Side-chain swaps in a minibinder against a bacterial MmcQ/YjbR protein

The target is a bacterial DNA-binding protein of the MmcQ/YjbR family.

Target sequence: MAVARDPLARVRKLVAALPETSERLSHGAPTFWGGKRTFASFAANHHGDGRVALWCKLPPGAQEALVEADAELFFVPPYVGPSGWVGIRLDREVDWGVVAGLLEEGWRMVAPRRALEALDARREARARAGARGERTAPAAVRARSPGGRAGRRTGPLR

Starting binder sequence: MEYTRRDLFVAALLLYAIRKRAEGKDPKALKKLVEWLERYYPEEFKKIVKEFGLEKEVEEIKR

Predicted starting complex, target first:
């Protein structure tokens, strides 16, 4: 739909949901680490190129496939391009579900195994809770007169 | 059916490829993208194709 007003903030939120990540500047760019290795970098106007983009580490073949499919959105980033990273422009309309997926796939390539297992376990627990209708807290709050959140379908799974 | 983040990522890119093919975009590039998805996410790809009923579209892209 519209171009995101603060794409860096959206990237940071997505990365924060992944276990054992950190952020620090690398060559002036916010760069994201899964444990001891980088998997993404936020590149705003890199060397005057006028782009706002995310560079993500991806599995072999992904860069070619994505860039060939849509060169207006995906590109080969400088420096890390030869290592198979892909750039995605965030200064245009983009599916943020795709961006979230790119970040997670890059993170899975570098993160420690315990971090991978932690995310998978968290998601399995949420899936079981959702299947049993347990996404709201146990109704220890039996006395909540209007039913508050329990009656409002505001949880992550309804 | 409940979908993981990876399921949704695969679905988004597969549906994107199908839409671009219908728009007459580069069939070789879109075939390559679909084949890459199937190679790297085989269980998710199979699930999404079955659940969304995309077997015919995938077959056409891969030709």
């Amino acid at each position: 739909m519209a171009v995101a007003r603060d794409p860096l903030a959206r990237v940071r939120k997505l990365v924060a949901a992944l276990p054992e990540t950190s952020e620090r500047l690398s060559h002036g760019a916010p760069t994201f680490w899964g444990g001891k290795r980088t998997f993404a970098s936020f590149a705003a106007n890199h060397h005057g190129d006028g782009r706002v983009a995310l560079w993500c580490k991806l599995p072999p073949g992904a860069q070619e496939a994505l860039v060939e499919a849509d060169a207006e959105l995906f590109f080969v980033p400088p420096y890390v391009g030869p290592s198979g990273w892909v750039g995605i422009r965030l200064d245009r309309e983009v599916d943020w579900g795709v961006v979230a997926g790119l970040l997670e796939e890059g993170w899975r390539m570098v993160a420690p195994r315990r971090a991978l297992e932690a995310l998978d376990a968290r998601r399995e627990a949420r899936a079981r809770a959702g299947a049993r209708g347990e996404r709201t807290a146990p109704a220890a709050v039996r006395a909540r007169s209007p039913g508050g959140r329990a009656g409002r379908r505001t949880g992550p799974l309804r | 059916m409940e979908y993981t983040r990876r399921d949704l990522f695969v679905a988004a890119l597969l549906l994107y490829a199908i839409r671009k093919r219908a728009e007459g975009k580069d069939p070789k590039a879109l075939k390559k993208l679909v084949e890459w998805l199937e190679r790297y996410y085989p269980e998710e790809f199979k699930k999404i194709v079955k659940e969304f009923g995309l077997e015919k579209e995938v077959e056409e892209i891969k030709r």

Nothing here was measured; every structure and every effect on binding is a computed prediction.

Step 1. The starting binder is the first reference, and its loop residue E2 rests against target A127. What is the predicted verdict on E2N: tighter, looser or the same binding?

Result: About the same, so the reference stays. N2 finds no lasting partner and the binder shifts, which suggests that the contact with A127 is worth little.

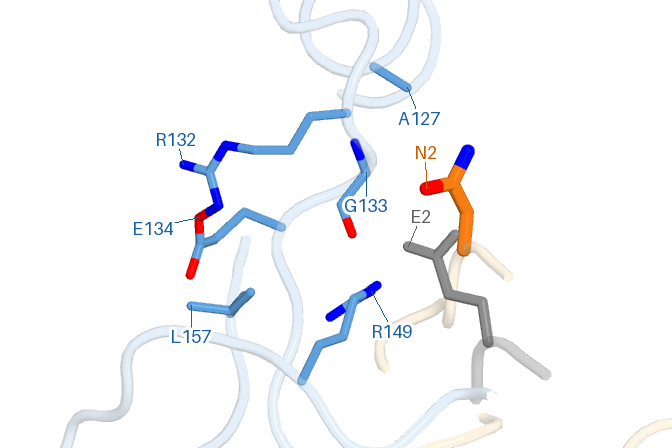
E2N near target A127, R132, G133, E134, R149 and L157, with the old side chain in gray, the new one in orange and target residues in blue. In every panel, a dashed line is a polar contact in that particular model; the text counts only contacts that most of the models share.

Step 2. In what direction, if any, would E2N+W36F+Y41W+E51D move predicted binding? Binder E2 touches target A127. W36, on helix 2, lies against target P59, G61, A62 and A65 and hydrogen bonds to the P60 backbone. Loop residue Y41 touches and hydrogen bonds to target E105, while E51, on helix 3, has no regular partner on the target.

Result: Sharply upward, and this design becomes the reference. In a shifted pose, F36 keeps G61, A62 and A65 but loses the hydrogen bond, and W41 engages E105 much as tyrosine did. N2 and D51 make no lasting contact. The aromatic swaps are the likelier contributors, though this step cannot divide the credit.

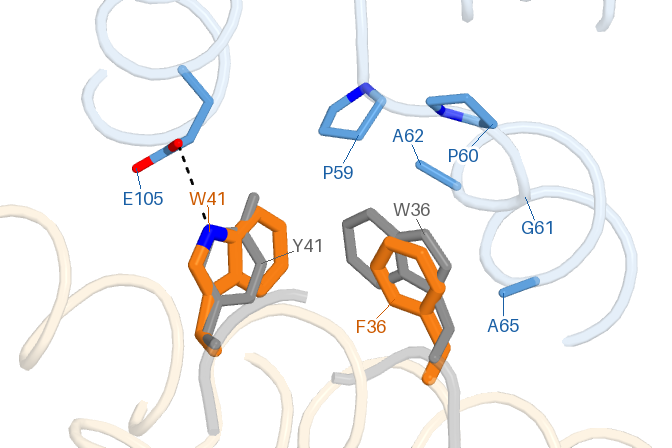
W36F+Y41W with target P59, P60, G61, A62, A65 and E105.

Step 3. Binder Y40, on helix 2, leans on target P59. How does Y40G affect the computed thermodynamic favourability of binding?

Result: It goes down a long way, and the swap is dropped. G40 has no stable contact, and binder F9 also loses touch with target E105. Glycine probably costs both the cover over the proline and some stability in the helix.

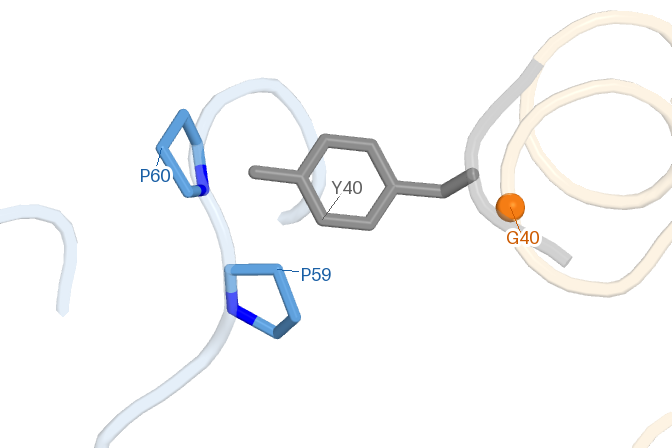
Y40G beside target P59 and P60.

Step 4. Binder F36 sits against target G61, A62 and A65. Does F36W, a return to tryptophan, sacrifice predicted binding strength?

Result: Yes, strength is sacrificed, and F36 stays. W36 touches the same residues and regains the hydrogen bond to the target's P60 backbone, while the pose shifts. This isolates one swap from step 2 and suggests that the fit of the smaller ring matters more than that bond.

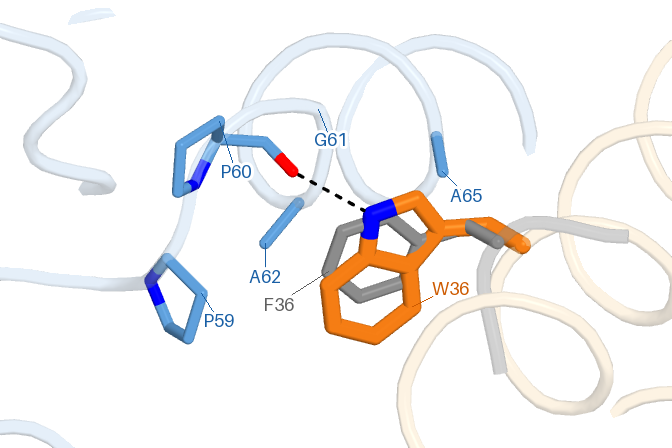
F36W with target P59, P60, G61, A62 and A65.

Step 5. On helix 1, binder R5 touches target A100 and E104 and lies near the like charge of R123, while binder L13 meets target L66 and V98. On helix 2, L33 touches target A69 and Y40 touches target P59. Is binding predicted to be tighter, looser or the same with R5H+L13G+L33I+Y40R?

Result: Much looser, and the reference holds. The binder cannot be placed reliably, so its new contacts are unknown. Stripping away the nonpolar L13 side chain is a plausible cause, but any of the swaps could contribute.

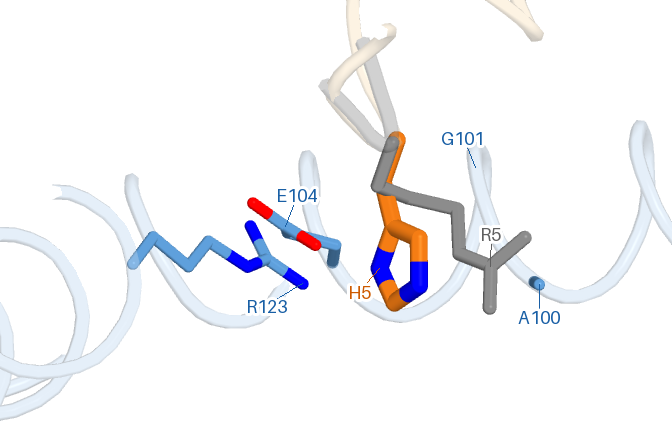
R5H, with the variant laid onto the earlier design's pose, near target A100, G101, E104 and R123.

Step 6. Binder L30, on helix 2, only grazes target A69. Which way, if any, would L30I move modelled binding?

Result: No direction; it stays about level, and L30 is retained. I30 sits more fully against A69, but trading one nonpolar isomer for another apparently adds little here.

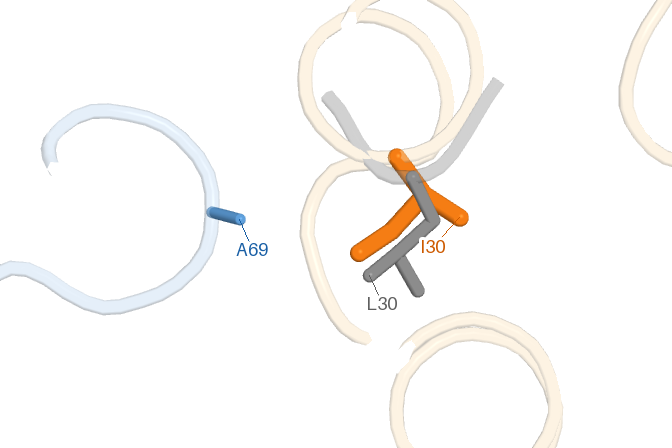
L30I beside target A69.

Step 7. Binder F9, on helix 1, presses on target V98, G101, L102 and E105. How is the predicted favourability of binding affected by F9L?

Result: It goes up, giving a new reference. L9 keeps V98, G101 and L102 and lets go of E105. The pose shifts, and binder R5 gains a salt bridge with target E104. Leucine may fit this nonpolar patch better than a bulky ring, letting the two helices settle together.

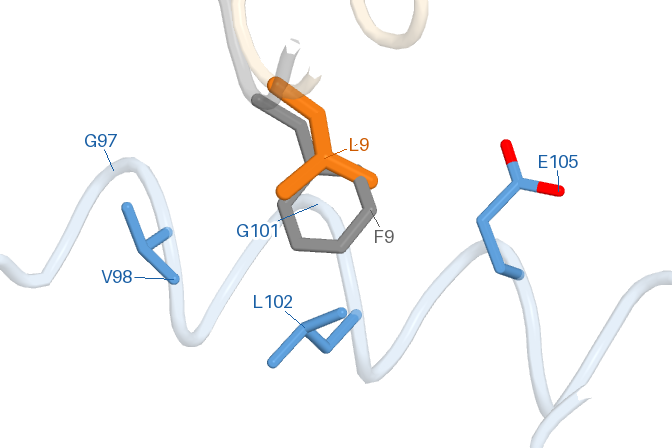
F9L with target G97, V98, G101, L102 and E105.

Step 8. Binder F36 covers the small target residues G61, A62 and A65. Does F36E give up any computed binding strength?

Result: Yes, a great deal, and the swap is discarded. No dependable pose emerges. Glutamate probably suits the spot poorly because it removes the ring and brings a negative charge to a largely nonpolar surface with acidic neighbours.

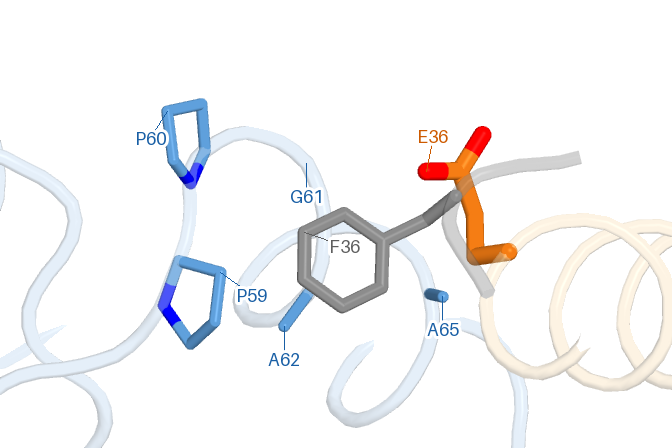
F36E with target P59, P60, G61, A62 and A65.

Step 9. Binder L9 touches target V98, G101 and L102, and binder L13 touches target L66 and V98. Further along helix 1, Y16 rests on target D70 and hydrogen bonds to it and to the A69 backbone. A29, on helix 2, meets target E68. What is the expected verdict on L9F+L13F+Y16F+A29G: tighter, looser or the same?

Result: Far looser, with no trustworthy placement, so the reference is unchanged. L9F undoes a favourable swap. Crowding at position 13, loss of the tyrosine hydroxyl and a glycine in the helix could each add to the cost.

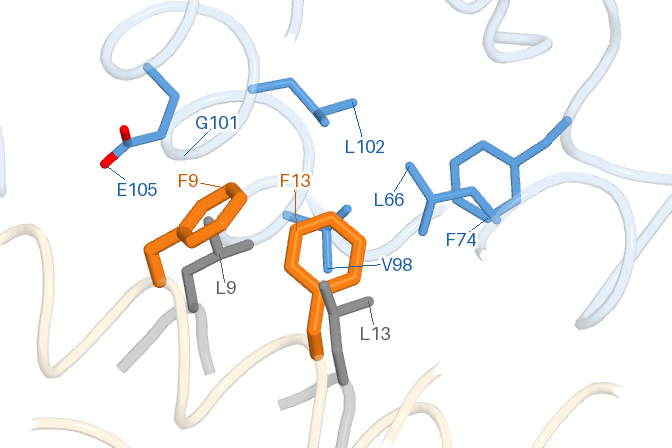
L9F+L13F with target L66, F74, V98, G101, L102 and E105.

Step 10. Binder Y16 hydrogen bonds to target D70 and the backbone of A69. In what direction, if any, would Y16K take predicted binding?

Result: Steeply downward, and Y16 stays. The binder's position becomes uncertain. Although lysine could pair with an aspartate, its flexible chain seems unable to replace a rigid ring that both packs and holds a hydroxyl in place.

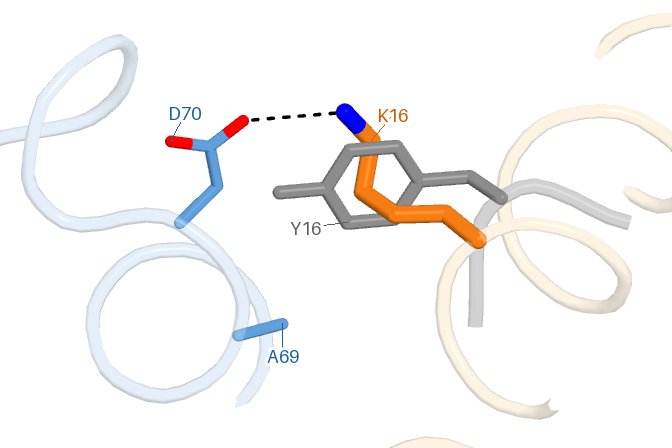
Y16K beside target A69 and D70.

Step 11. Binder L13 contacts target L66 and V98, A29 contacts target E68, and F36 contacts target G61, A62 and A65. R39, on helix 2, has no regular target partner. What does L13G+A29G+F36Y+R39I do to the computed favourability of binding?

Result: It goes down greatly, and none of the swaps is kept. There is no reliable pose to inspect. The glycines may remove packing and loosen both helices; L13G also featured in the loss at step 5, but neither step isolates it.

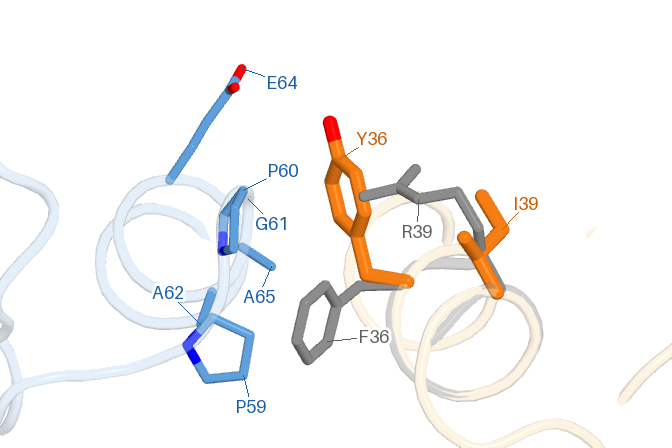
F36Y+R39I, with the variant laid onto the earlier design's pose, near target P59, P60, G61, A62, E64 and A65.

Step 12. Binder K62, on helix 4, makes no sustained contact with the target. Does K62L sacrifice predicted binding strength?

Result: Yes, heavily, so K62 remains. L62 makes no sustained contact either, yet the binder adopts a different pose. The contacts do not explain this loss.

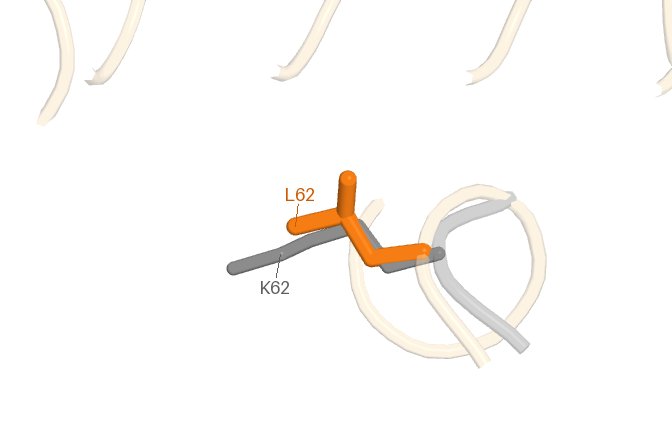
K62L, with the old binder laid onto the new pose and no target residue close enough to draw.

Step 13. Binder L33, on helix 2, rests on target A69. Does L33A make modelled binding tighter or looser, or leave it the same?

Result: Much looser, and the reference stands. The variant has no well-defined pose. Alanine favours helices, so the likelier problem is lost nonpolar bulk, either against the target or within the binder.

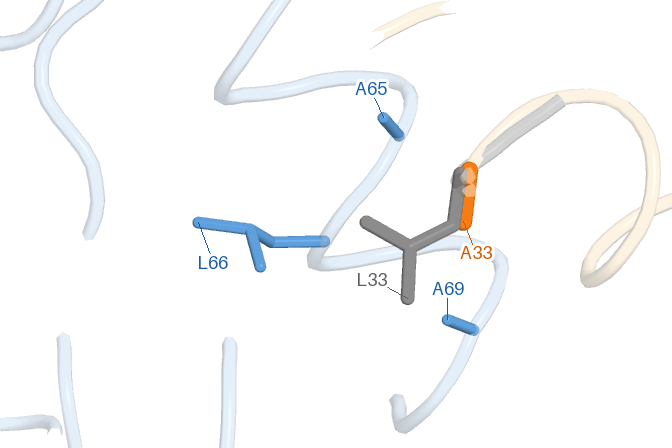
L33A, with the variant laid onto the earlier design's pose, near target A65, L66 and A69.

Step 14. On helix 1, binder R6 forms a salt bridge with target E105 near the like charge of R108, and binder A12 just brushes target D95 and V98. On helix 2, L33 meets target A69 and F36 meets target G61, A62 and A65. Which way, if any, would R6M+A12V+L33F+F36L move expected binding?

Result: Far downward, and the set is dropped. With no credible pose, the cause is open. Methionine cannot make the salt bridge, and moving the ring from position 36 to 33 may spoil the fit of helix 2.

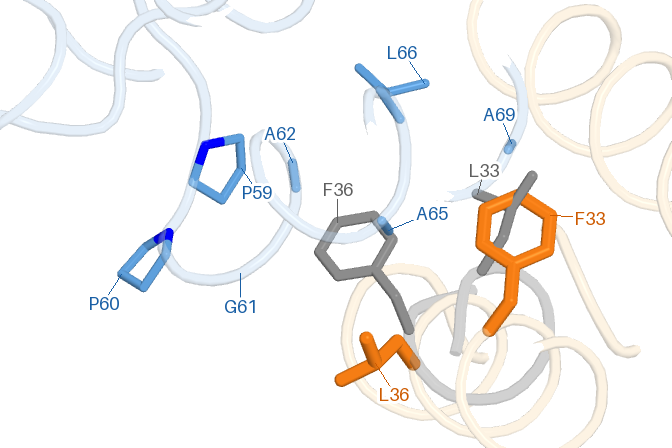
L33F+F36L with target P59, P60, G61, A62, A65, L66 and A69.

Step 15. Binder R5 touches target G101 and pairs with E104 near R123, while binder R6 pairs with target E105. Y16 hydrogen bonds to target A69 and D70, and F36 covers target G61, A62 and A65. How does R5M+R6Y+Y16R+F36L affect the predicted thermodynamic favourability of binding?

Result: It falls sharply, leaving the reference in place. The binder cannot be positioned with confidence. Removing the arginines that face the target's glutamates, along with the rings at 16 and 36, probably takes away too much, though the individual costs are unknown.

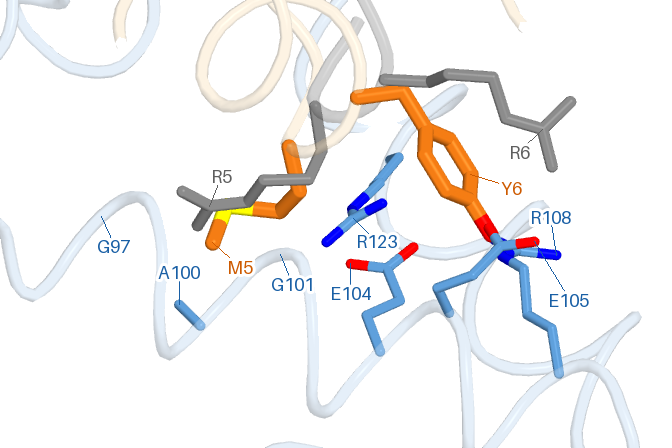
R5M+R6Y with target G97, A100, G101, E104, E105, R108 and R123.

Step 16. Binder L9 nestles against target V98, G101 and L102. Is computed binding strength sacrificed by L9Y?

Result: Yes, by a wide margin, and L9 stays. In a different pose, Y9 touches target L66, D70, L73, F74 and V98 and hydrogen bonds to D70. New contacts need not mean a better complex. Since phenylalanine also trails leucine, the original site seems to prefer a smaller, non-aromatic side chain.

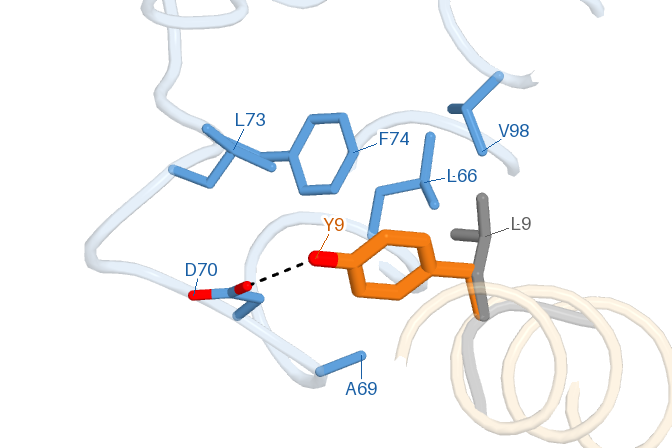
L9Y, with the old binder laid onto the new pose, near target L66, A69, D70, L73, F74 and V98.

Step 17. Binder A12, on helix 1, scarcely reaches target D95 and V98. What is the predicted verdict on A12R: tighter, looser or the same binding?

Result: Tighter, and this becomes the reference. R12 lies along target D95, G97 and V98 and forms a salt bridge with D95. As the pose shifts, binder K20 gains a salt bridge with target D70 and binder K25 reaches target A69. Binder R5 leaves target G101 and E104, losing that salt bridge, and rests against R123. Arginine's length and charge probably engage an acidic site that alanine could not use.

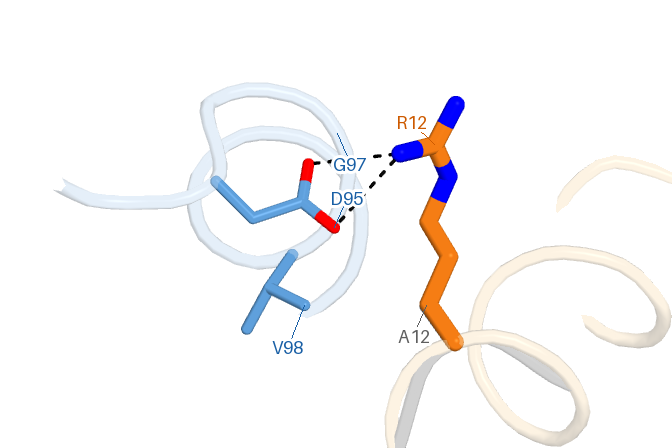
A12R, with the old binder laid onto the new pose, near target D95, G97 and V98.

Step 18. Binder Y40 now lies against target P59 and P60. In what direction, if any, would Y40Q move predicted binding?

Result: No direction; it stays roughly put, and Y40 is retained. Q40 keeps only P59. The pose shifts, taking binder R5 from target R123 to A100, G101 and E104, and the new contacts of binder K20 and K25 disappear. Set beside the glycine result, this suggests that position 40 needs a side chain that reaches P59, though not necessarily a ring.

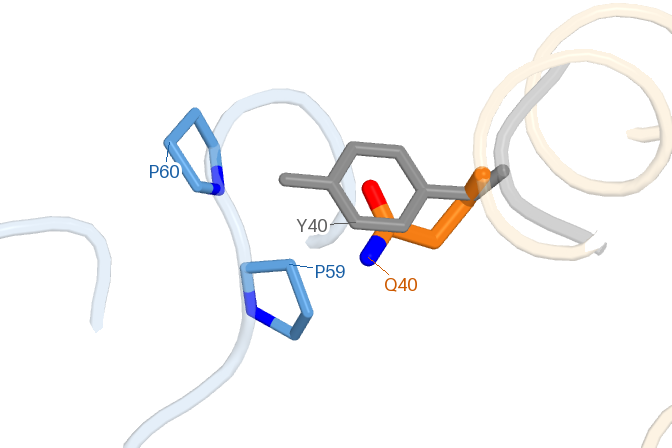
Y40Q beside target P59 and P60.

The best design overall comes from step 17. It carries E2N+F9L+A12R+W36F+Y41W+E51D, has a confidently modelled interface and is predicted to bind far better than the start.

Final binder sequence: MNYTRRDLLVARLLLYAIRKRAEGKDPKALKKLVEFLERYWPEEFKKIVKDFGLEKEVEEIKR

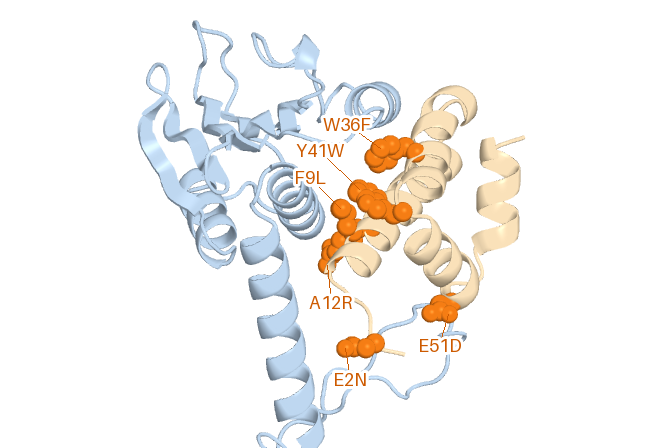
The whole final complex, with the target in pale blue, the binder in pale orange and the side chains that differ from the start as orange spheres.

What does this target want from a binder? The predictions favour two helices with closely fitted nonpolar side chains. On helix 1, L9 covers target V98, G101 and L102, and L13 joins it at V98. On helix 2, L33 covers target A65, L66 and A69, and F36 lies over target P59, G61 and A62. Leucine is preferred at 9 and 33 and phenylalanine at 36, while tyrosine or glutamine serves at 40.

Around that centre, they favour partners for the target's acidic residues. Single swaps support R12 at target D95 and Y16 at target D70. The model also pairs binder R6 with target E105, K20 with target D70, and K32 with target E64 and E68, and sets binder W41 against E105, though none of these was tested alone.

The predictions argue against phenylalanine or tyrosine at binder position 9, lysine at 16, alanine at 33, glutamate or tryptophan at 36, and glycine at 40. Every combination that put glycine into the contacting helices also fared poorly, and K62L warns that even a swap away from the interface can carry a large predicted cost.